Scientist: An aspartate stands out at this site, a charged residue on a target strand otherwise rich in valine and alanine. The target is an IclR-ED domain-containing protein, paired with a 74-residue minibinder.

Target sequence: MTASLEHRRDAIGVPVYFGVYRGGEIHLVAVSDTPYAPAVGEWADFRATGHAHAVGQCLLGGLGAADLHDHLDRHPVRALTPYSVRNRRALLERLAARGRGEPVVERQEYALDTVCAAIAVPPPAGADAAAMAISLPLDQAERLLPAIGRLRSGRGGPFGSTTFADRLPGT

Starting binder: SFRFTEPLPDEEQVLVFLAMFFTMFGPGDPGFGKDFEDQLEDSDLSEDIKEKVRKEFKKIMEEFFGDEAEKYLN

The two are predicted to dock like this:
């Protein structure tokens, strides 16, 4: 009993988020966390702040130019922290610089002392796009790439990108 | 805890739960099977959906681990 409980503490997972682009808006659809690795708690403005969080940058980066400009007309880019992109031009340059399939990484752009990563995933039925994301405290940033790598790669894992794509409806 | 913050069809709830679980925990992590049951029981999913999640989890584990899947299905 005791050893099993200690193992569980050592294997504390990271918070995970599932977001979609649907009807011209960013939607947070699911969250998973633990008491020892709680999700970011404030969601007011999630739709309006896609330029600052990893989920939103991932989803917006997949839009065609007309749809992206339409979104940003409805949700102006405004810095939330000293590290946020500050205007539309800066956001467009950020999105254009990201390689296809590359994870989005944002460091303190949505909230101070927080880092997040996101990767595009096949959307559920009725959504135009989807992203899976994780968050970590800044002082645990070294865990970010290993954790998001579970989504990016099918190497060695039973639920790699191939399994994920094969299992989700609406692929 | 796992929670949906917007509605999804039942079939998609199953797959999204599993995708997020495998992101949160890797099968090489200690206590992987117990973590699955803990996250599933601590979720806001209906009992019908939880049973569908368990069936799909078993299929995935057997497909990728064969005879060794049993050590993760405890």
């Amino acid at each position: 009993m005791t050893a099993s409980l200690e193992h569980r503490r050592d294997a504390i997972g990271v918070p995970v988020y599932f977001g979609v682009y649907r009807g011209g808006e960013i939607h947070l659809v699911a969250v998973s966390d633990t008491p020892y690795a709680p999700a970011v708690g404030e969601w007011a403005d999630f739709r309006a702040t896609g330029h600052a969080h990893a989920v939103g940058q991932c989803l917006l980066g997949g839009l065609g130019a007309a749809d992206l400009h339409d979104h940003l007309d409805r949700h102006p880019v405004r810095a939330l922290t000293p590290y946020s992109v500050r205007n539309r031009r800066a956001l467009l340059e950020r999105l254009a610089a990201r390689g296809r399939g590359e994870p989005v990484v944002e460091r303190q752009e949505y909230a101070l002392d927080t880092v997040c990563a996101a990767i595009a995933v096949p959307p559920p039925a009725g959504a135009d796009a989807a992203a899976m994301a994780i968050s970590l405290p800044l002082d645990q940033a070294e865990r970010l790439l290993p954790a998001i790598g579970r989504l990016r790669s099918g190497r060695g894992g039973p639920f790699g990108s191939t399994t994920f794509a094969d299992r989700l409806p609406g692929t | 805890s796992f929670r949906f913050t917007e509605p999804l069809p039942d079939e998609e709830q199953v797959l999204v739960f599993l995708a997020m679980f495998f992101t949160m925990f890797g099968p090489g992590d200690p206590g992987f099977g117990k973590d699955f049951e803990d996250q599933l029981e601590d979720s806001d999913l209906s009992e019908d959906i939880k049973e569908k999640v368990r069936k799909e989890f078993k299929k995935i584990m057997e497909e990728f681990f064969g005879d060794e899947a049993e050590k993760y299905l405890n």

Colleague: All structures and binding outcomes here come from computed models of the complex, not measurements. Each binder variant is compared with the baseline, the best design so far.

Scientist: How would you describe the impact of V16L/A19L/F25M/E56A on binding?

Colleague: Negative, the prediction says. Binder Leu16 and Leu19 reach more hydrophobic surface, while position 25 trades target Gly13 for Arg8 and Ile12. Position 56 stays peripheral. These contacts don't explain the decline.

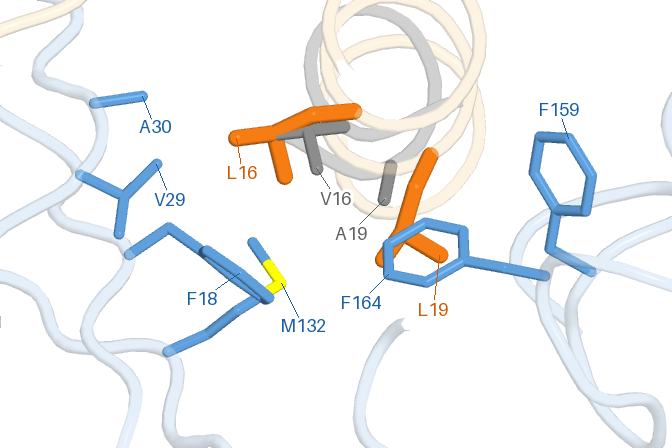
V16L/A19L near target Phe18, Val29, Phe159 and Phe164, with old side chains gray, new ones orange and target residues blue. These views use one predicted model apiece and draw its polar contacts as dashes; the text counts only contacts that most of the models share.

Scientist: Briefly: S1F/R3L/E12D/F25L and binding?

Colleague: Predicted to impair it severely. No reliable pose emerges. Leucine cannot keep binder Arg3's salt bridge to target Asp33, a plausible cost, though any of the four mutations could contribute.

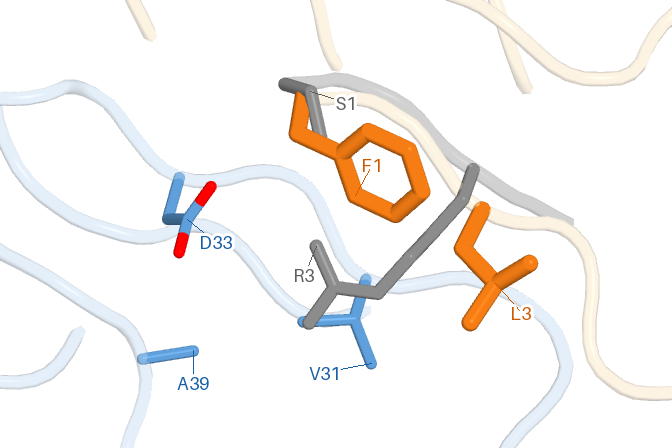
R3L/S1F near target Val31, Asp33 and Ala39.

Scientist: If F2L/P30R were the only difference from the baseline, would binding remain the same?

Colleague: No, it is expected to decrease. On the binder's strand, Phe2 covers target Ala30 and Ser32, whereas Leu2 reaches only Ser32. Binder Arg3 also slips off target Val31, and the new loop arginine finds no steady partner. Thinner strand packing may be responsible.

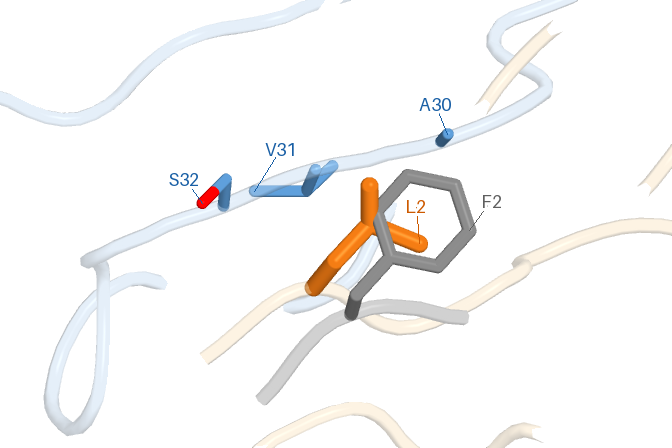
F2L beside target Ala30, Val31 and Ser32.

Scientist: Does S1H/R3F/L18S/M24L help or hurt?

Colleague: It hurts badly in the prediction, leaving the pose uncertain. The binder gives up Arg3's charge, Leu18's hydrophobic side chain against target Phe159, and the flexible Met24 that fits among target Gly13, Val16 and Ser32. Their costs can't be separated.

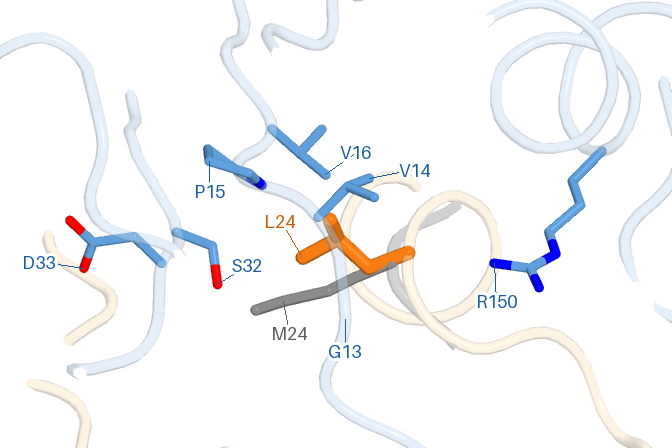
M24L, laid onto the earlier pose, near target Gly13, Val16, Ser32 and Asp33.

Scientist: What impact does A19Q/T23S/P30E/I60M have?

Colleague: A strongly negative one, as modelled, with no dependable pose. In the baseline's first helix, Ala19 meets target Phe164 and Thr23 meets target Val16. More polar side chains may suit those hydrophobic partners poorly.

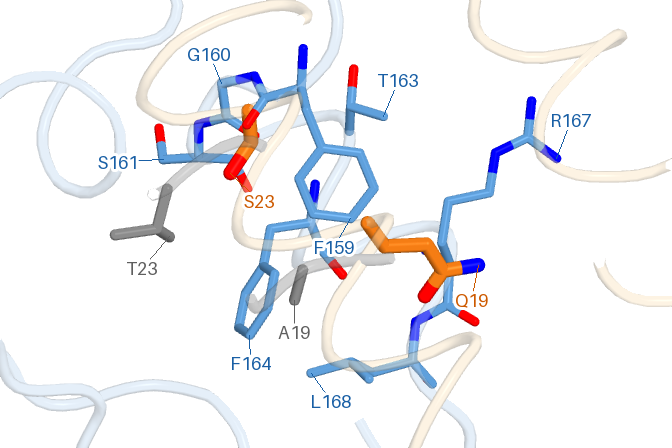
T23S/A19Q, laid onto the earlier pose, with target Phe159, Phe164 and Leu168.

Scientist: Briefly: E6Q/L15Y and binding?

Colleague: Predicted to improve it greatly, so this becomes the baseline. The pose shifts. Binder Leu15 touched target Leu168; Tyr15 lies against target Pro123, Pro124 and Phe159 and hydrogen-bonds to Pro122's backbone. Binder position 6 loses its salt bridge to target Arg22 but bonds to the backbone of target Leu28. Either mutation could drive the gain.

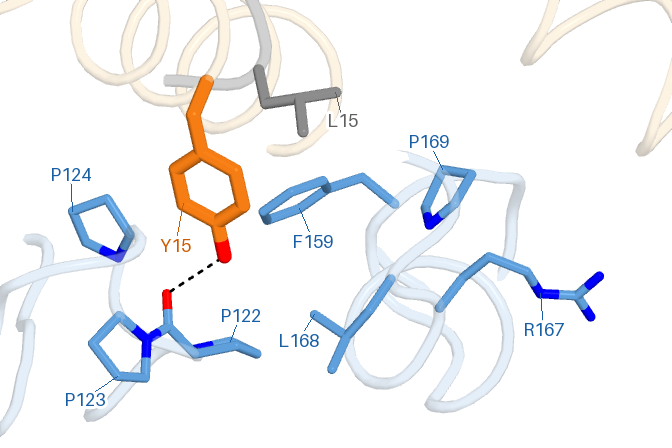
L15Y among target Pro122, Pro123, Pro124 and Phe159.

Scientist: With S1A/Q6F/L8I/I60R, would binding remain the same?

Colleague: Yes, roughly, in the prediction, so the baseline stays. Binder Ala1 keeps a backbone bond to target Asp33, while Phe6 and Ile8 still cover target Val29. In the binder's third helix, Arg60 adds contact with target Phe159 without evident net benefit.

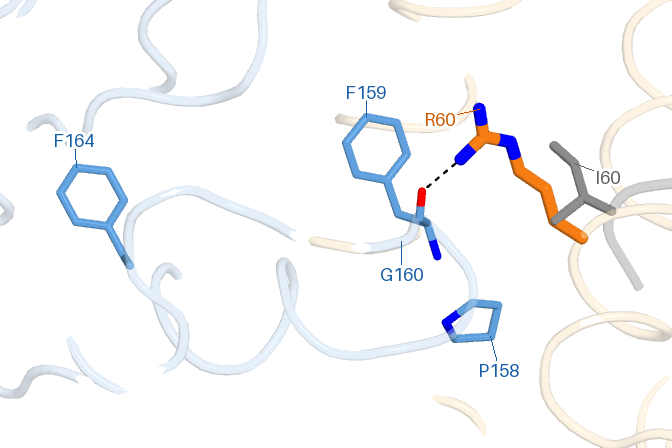
I60R near target Pro158 and Phe159.

Scientist: Does L8K/M20A help or hurt?

Colleague: It hurts predicted binding greatly, and the pose moves. Binder Met20 spans target Val16, Phe18 and Met132, but alanine reaches only Val16. Binder Lys8 also brings positive charge near target Arg22. Lost packing and repulsion may both matter.

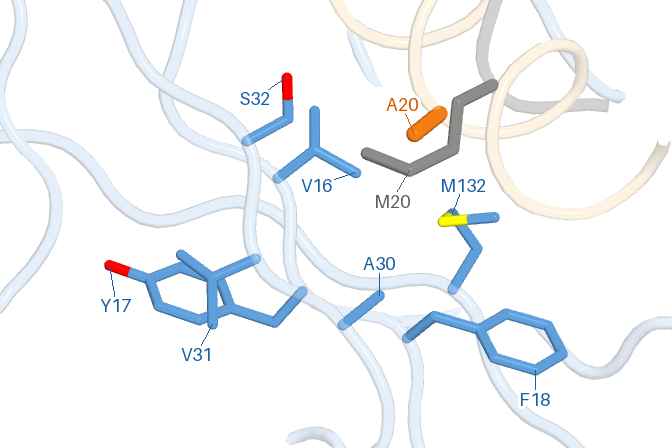
M20A facing target Val16, Phe18 and Met132.

Scientist: How would you describe the impact of R3S/F4Y?

Colleague: Negative, as computed. Binder Ser3 preserves backbone pairing with target Val31 but loses arginine's packing there and its salt bridge to target Asp33. Binder Tyr4 meets target Ala30 as phenylalanine did, so losing arginine seems the likelier cause.

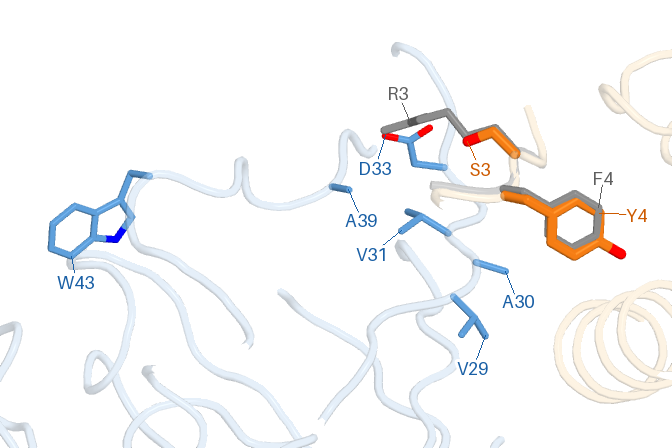
R3S/F4Y beside target Ala30, Val31 and Asp33.

Scientist: In short, Q6Y/E63W and binding?

Colleague: Essentially no predicted effect, and neither is kept. Binder Tyr6 exchanges the bond to target Leu28 for packing against target His27. Binder Trp63 replaces a salt bridge to target Arg167 with packing against it and Thr163. The trades may balance.

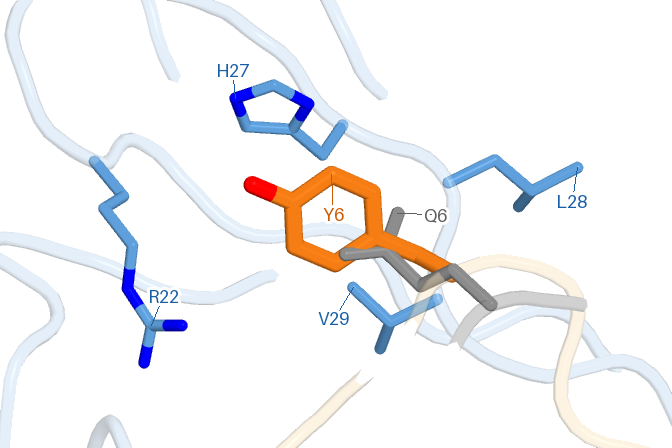
Q6Y near target His27, Leu28 and Val29.

Scientist: If F4L/G28V were the only difference, would binding stay the same?

Colleague: No, it is predicted to increase, and both carry forward. In a binder loop, Val28 reaches target Pro158, where glycine had no lasting contact. Binder Leu4 only grazes target Ala30, but neighbouring Thr5 gains contacts with target Ala30 and Val31. The benefit could come from loop or strand.

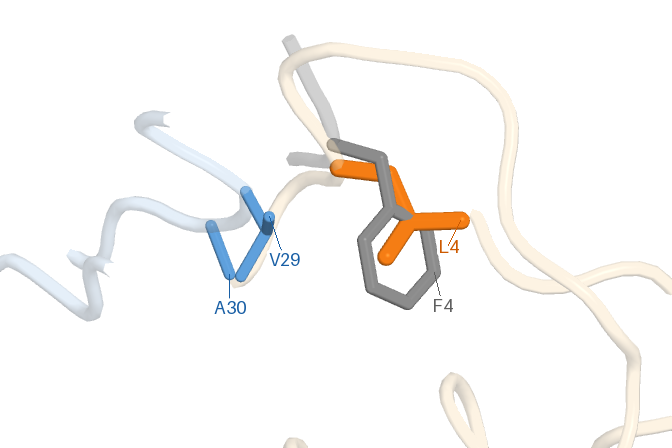
F4L beside target Val29 and Ala30.

Scientist: Does Y15L/D29H/F64E/F65Y help or hurt?

Colleague: It helps, by prediction, and becomes the baseline. In a shifted pose, binder Glu64 forms a salt bridge with target Arg155, and binder His29 rests against target Ala11. The restored Leu15 leaves the target's prolines for its Phe159 and Phe164, so tyrosine appears dispensable in this combination. Binder Tyr65 has no consistent partner. No single mutation can take the credit.

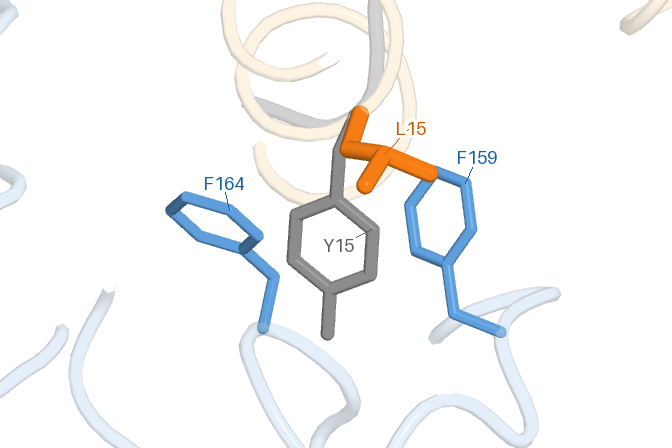
Y15L near target Phe159 and Phe164, with the old binder laid onto the new pose.

Scientist: What is the impact of R3H/L4W/V16I/Q39N?

Colleague: Strongly negative in the model. Binder His3 loses the salt bridge to target Asp33, and the shorter Asn39 no longer reaches that aspartate's backbone. Binder Glu64's salt bridge disappears too. These losses probably outweigh the tryptophan's added packing against target Val29 and Ala30.

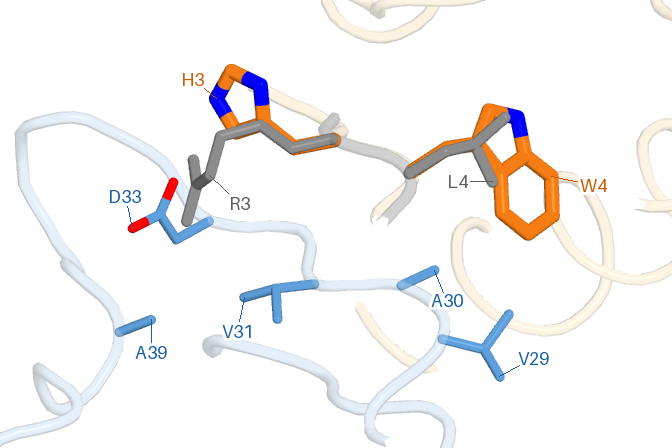
R3H/L4W along target Val29, Ala30, Val31 and Asp33.

Scientist: Briefly: S1N/Q6W/T23F/F25W and binding?

Colleague: Expected to impair it. The pose shifts, and binder Phe23 adds target Ile12, Met132 and Ile134. However, Trp25 retains only target Ala11, where Phe25 also covered target Ile12, Gly13 and Thr34. The extra bulk may unseat this end of the helix.

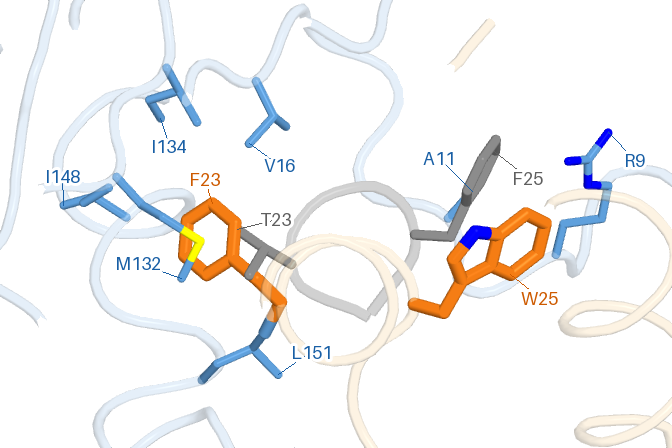
T23F/F25W near target Ala11, Val16, Met132 and Ile134.

Scientist: With only Q39F/I60K changed, would binding remain the same?

Colleague: No, modelled binding decreases. Binder Gln39, in the second helix, hydrogen-bonds to target Ser32 and Asp33; phenylalanine merely leans on Ser32. The pose shifts, and binder Lys60's new contact with target Phe159 apparently doesn't compensate.

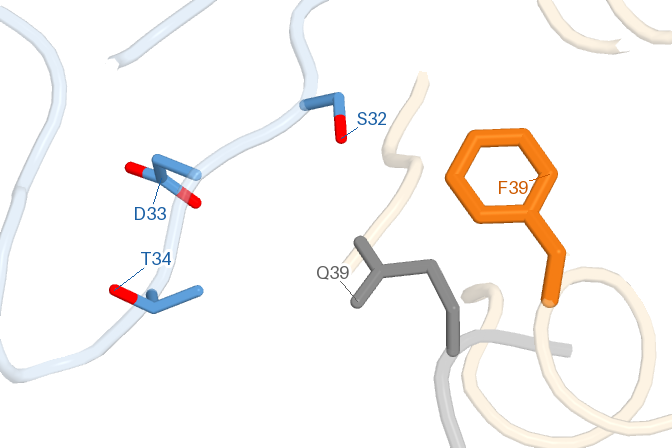
Q39F beside target Ser32, Asp33 and Thr34.

Scientist: Does M24L/F25N/P27Q/H29M help or hurt?

Colleague: It hurts greatly, according to the prediction. As the pose moves, binder Leu24 keeps only target Val16 from methionine's broad footprint, Asn25 loses all steady contact, and Gln27 and Met29 just brush target His7. The helix end probably loses its grip.

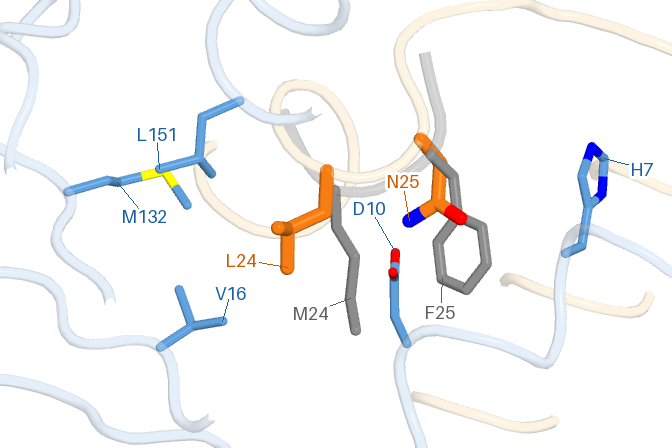
M24L/F25N near target His7, Val16 and Met132, with the old binder laid onto the new pose.

Scientist: Which design is best overall?

Colleague: The one carrying F4L/E6Q/G28V/D29H/F64E/F65Y. It is predicted to bind far better than the start, with a confidently modelled interface.

Final binder: SFRLTQPLPDEEQVLVFLAMFFTMFGPVHPGFGKDFEDQLEDSDLSEDIKEKVRKEFKKIMEEEYGDEAEKYLN

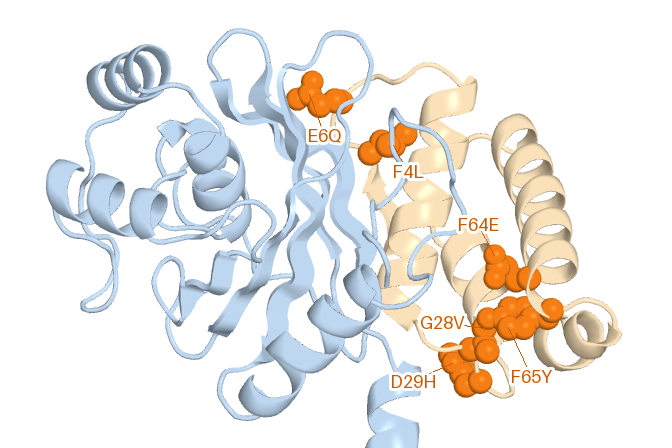
The final complex, with the target pale blue, the binder pale orange and side chains that differ from the start as orange spheres.

Scientist: So what does this target want from a binder?

Colleague: The predictions favor backbone pairing along target Val29 to Asp33, with an aromatic at binder position 2 and with binder Arg3 and Gln39 engaging that aspartate. They favor flexible, hydrophobic Met20 and Met24 on the binder helix, over the target surface around Val16, and binder Phe25 against target Ala11 to Gly13. Binder Val28, His29 and Glu64 extend the interface, though each arrives alongside other mutations, and position 6 tolerates several side chains.

They disfavor replacing binder Arg3 or Gln39, shortening Met20, placing positive charge beside target Arg22, and reshaping binder positions 23 to 25. Those cautions are inferred from combined mutations, which also show that extra contacts alone don't ensure better predicted binding.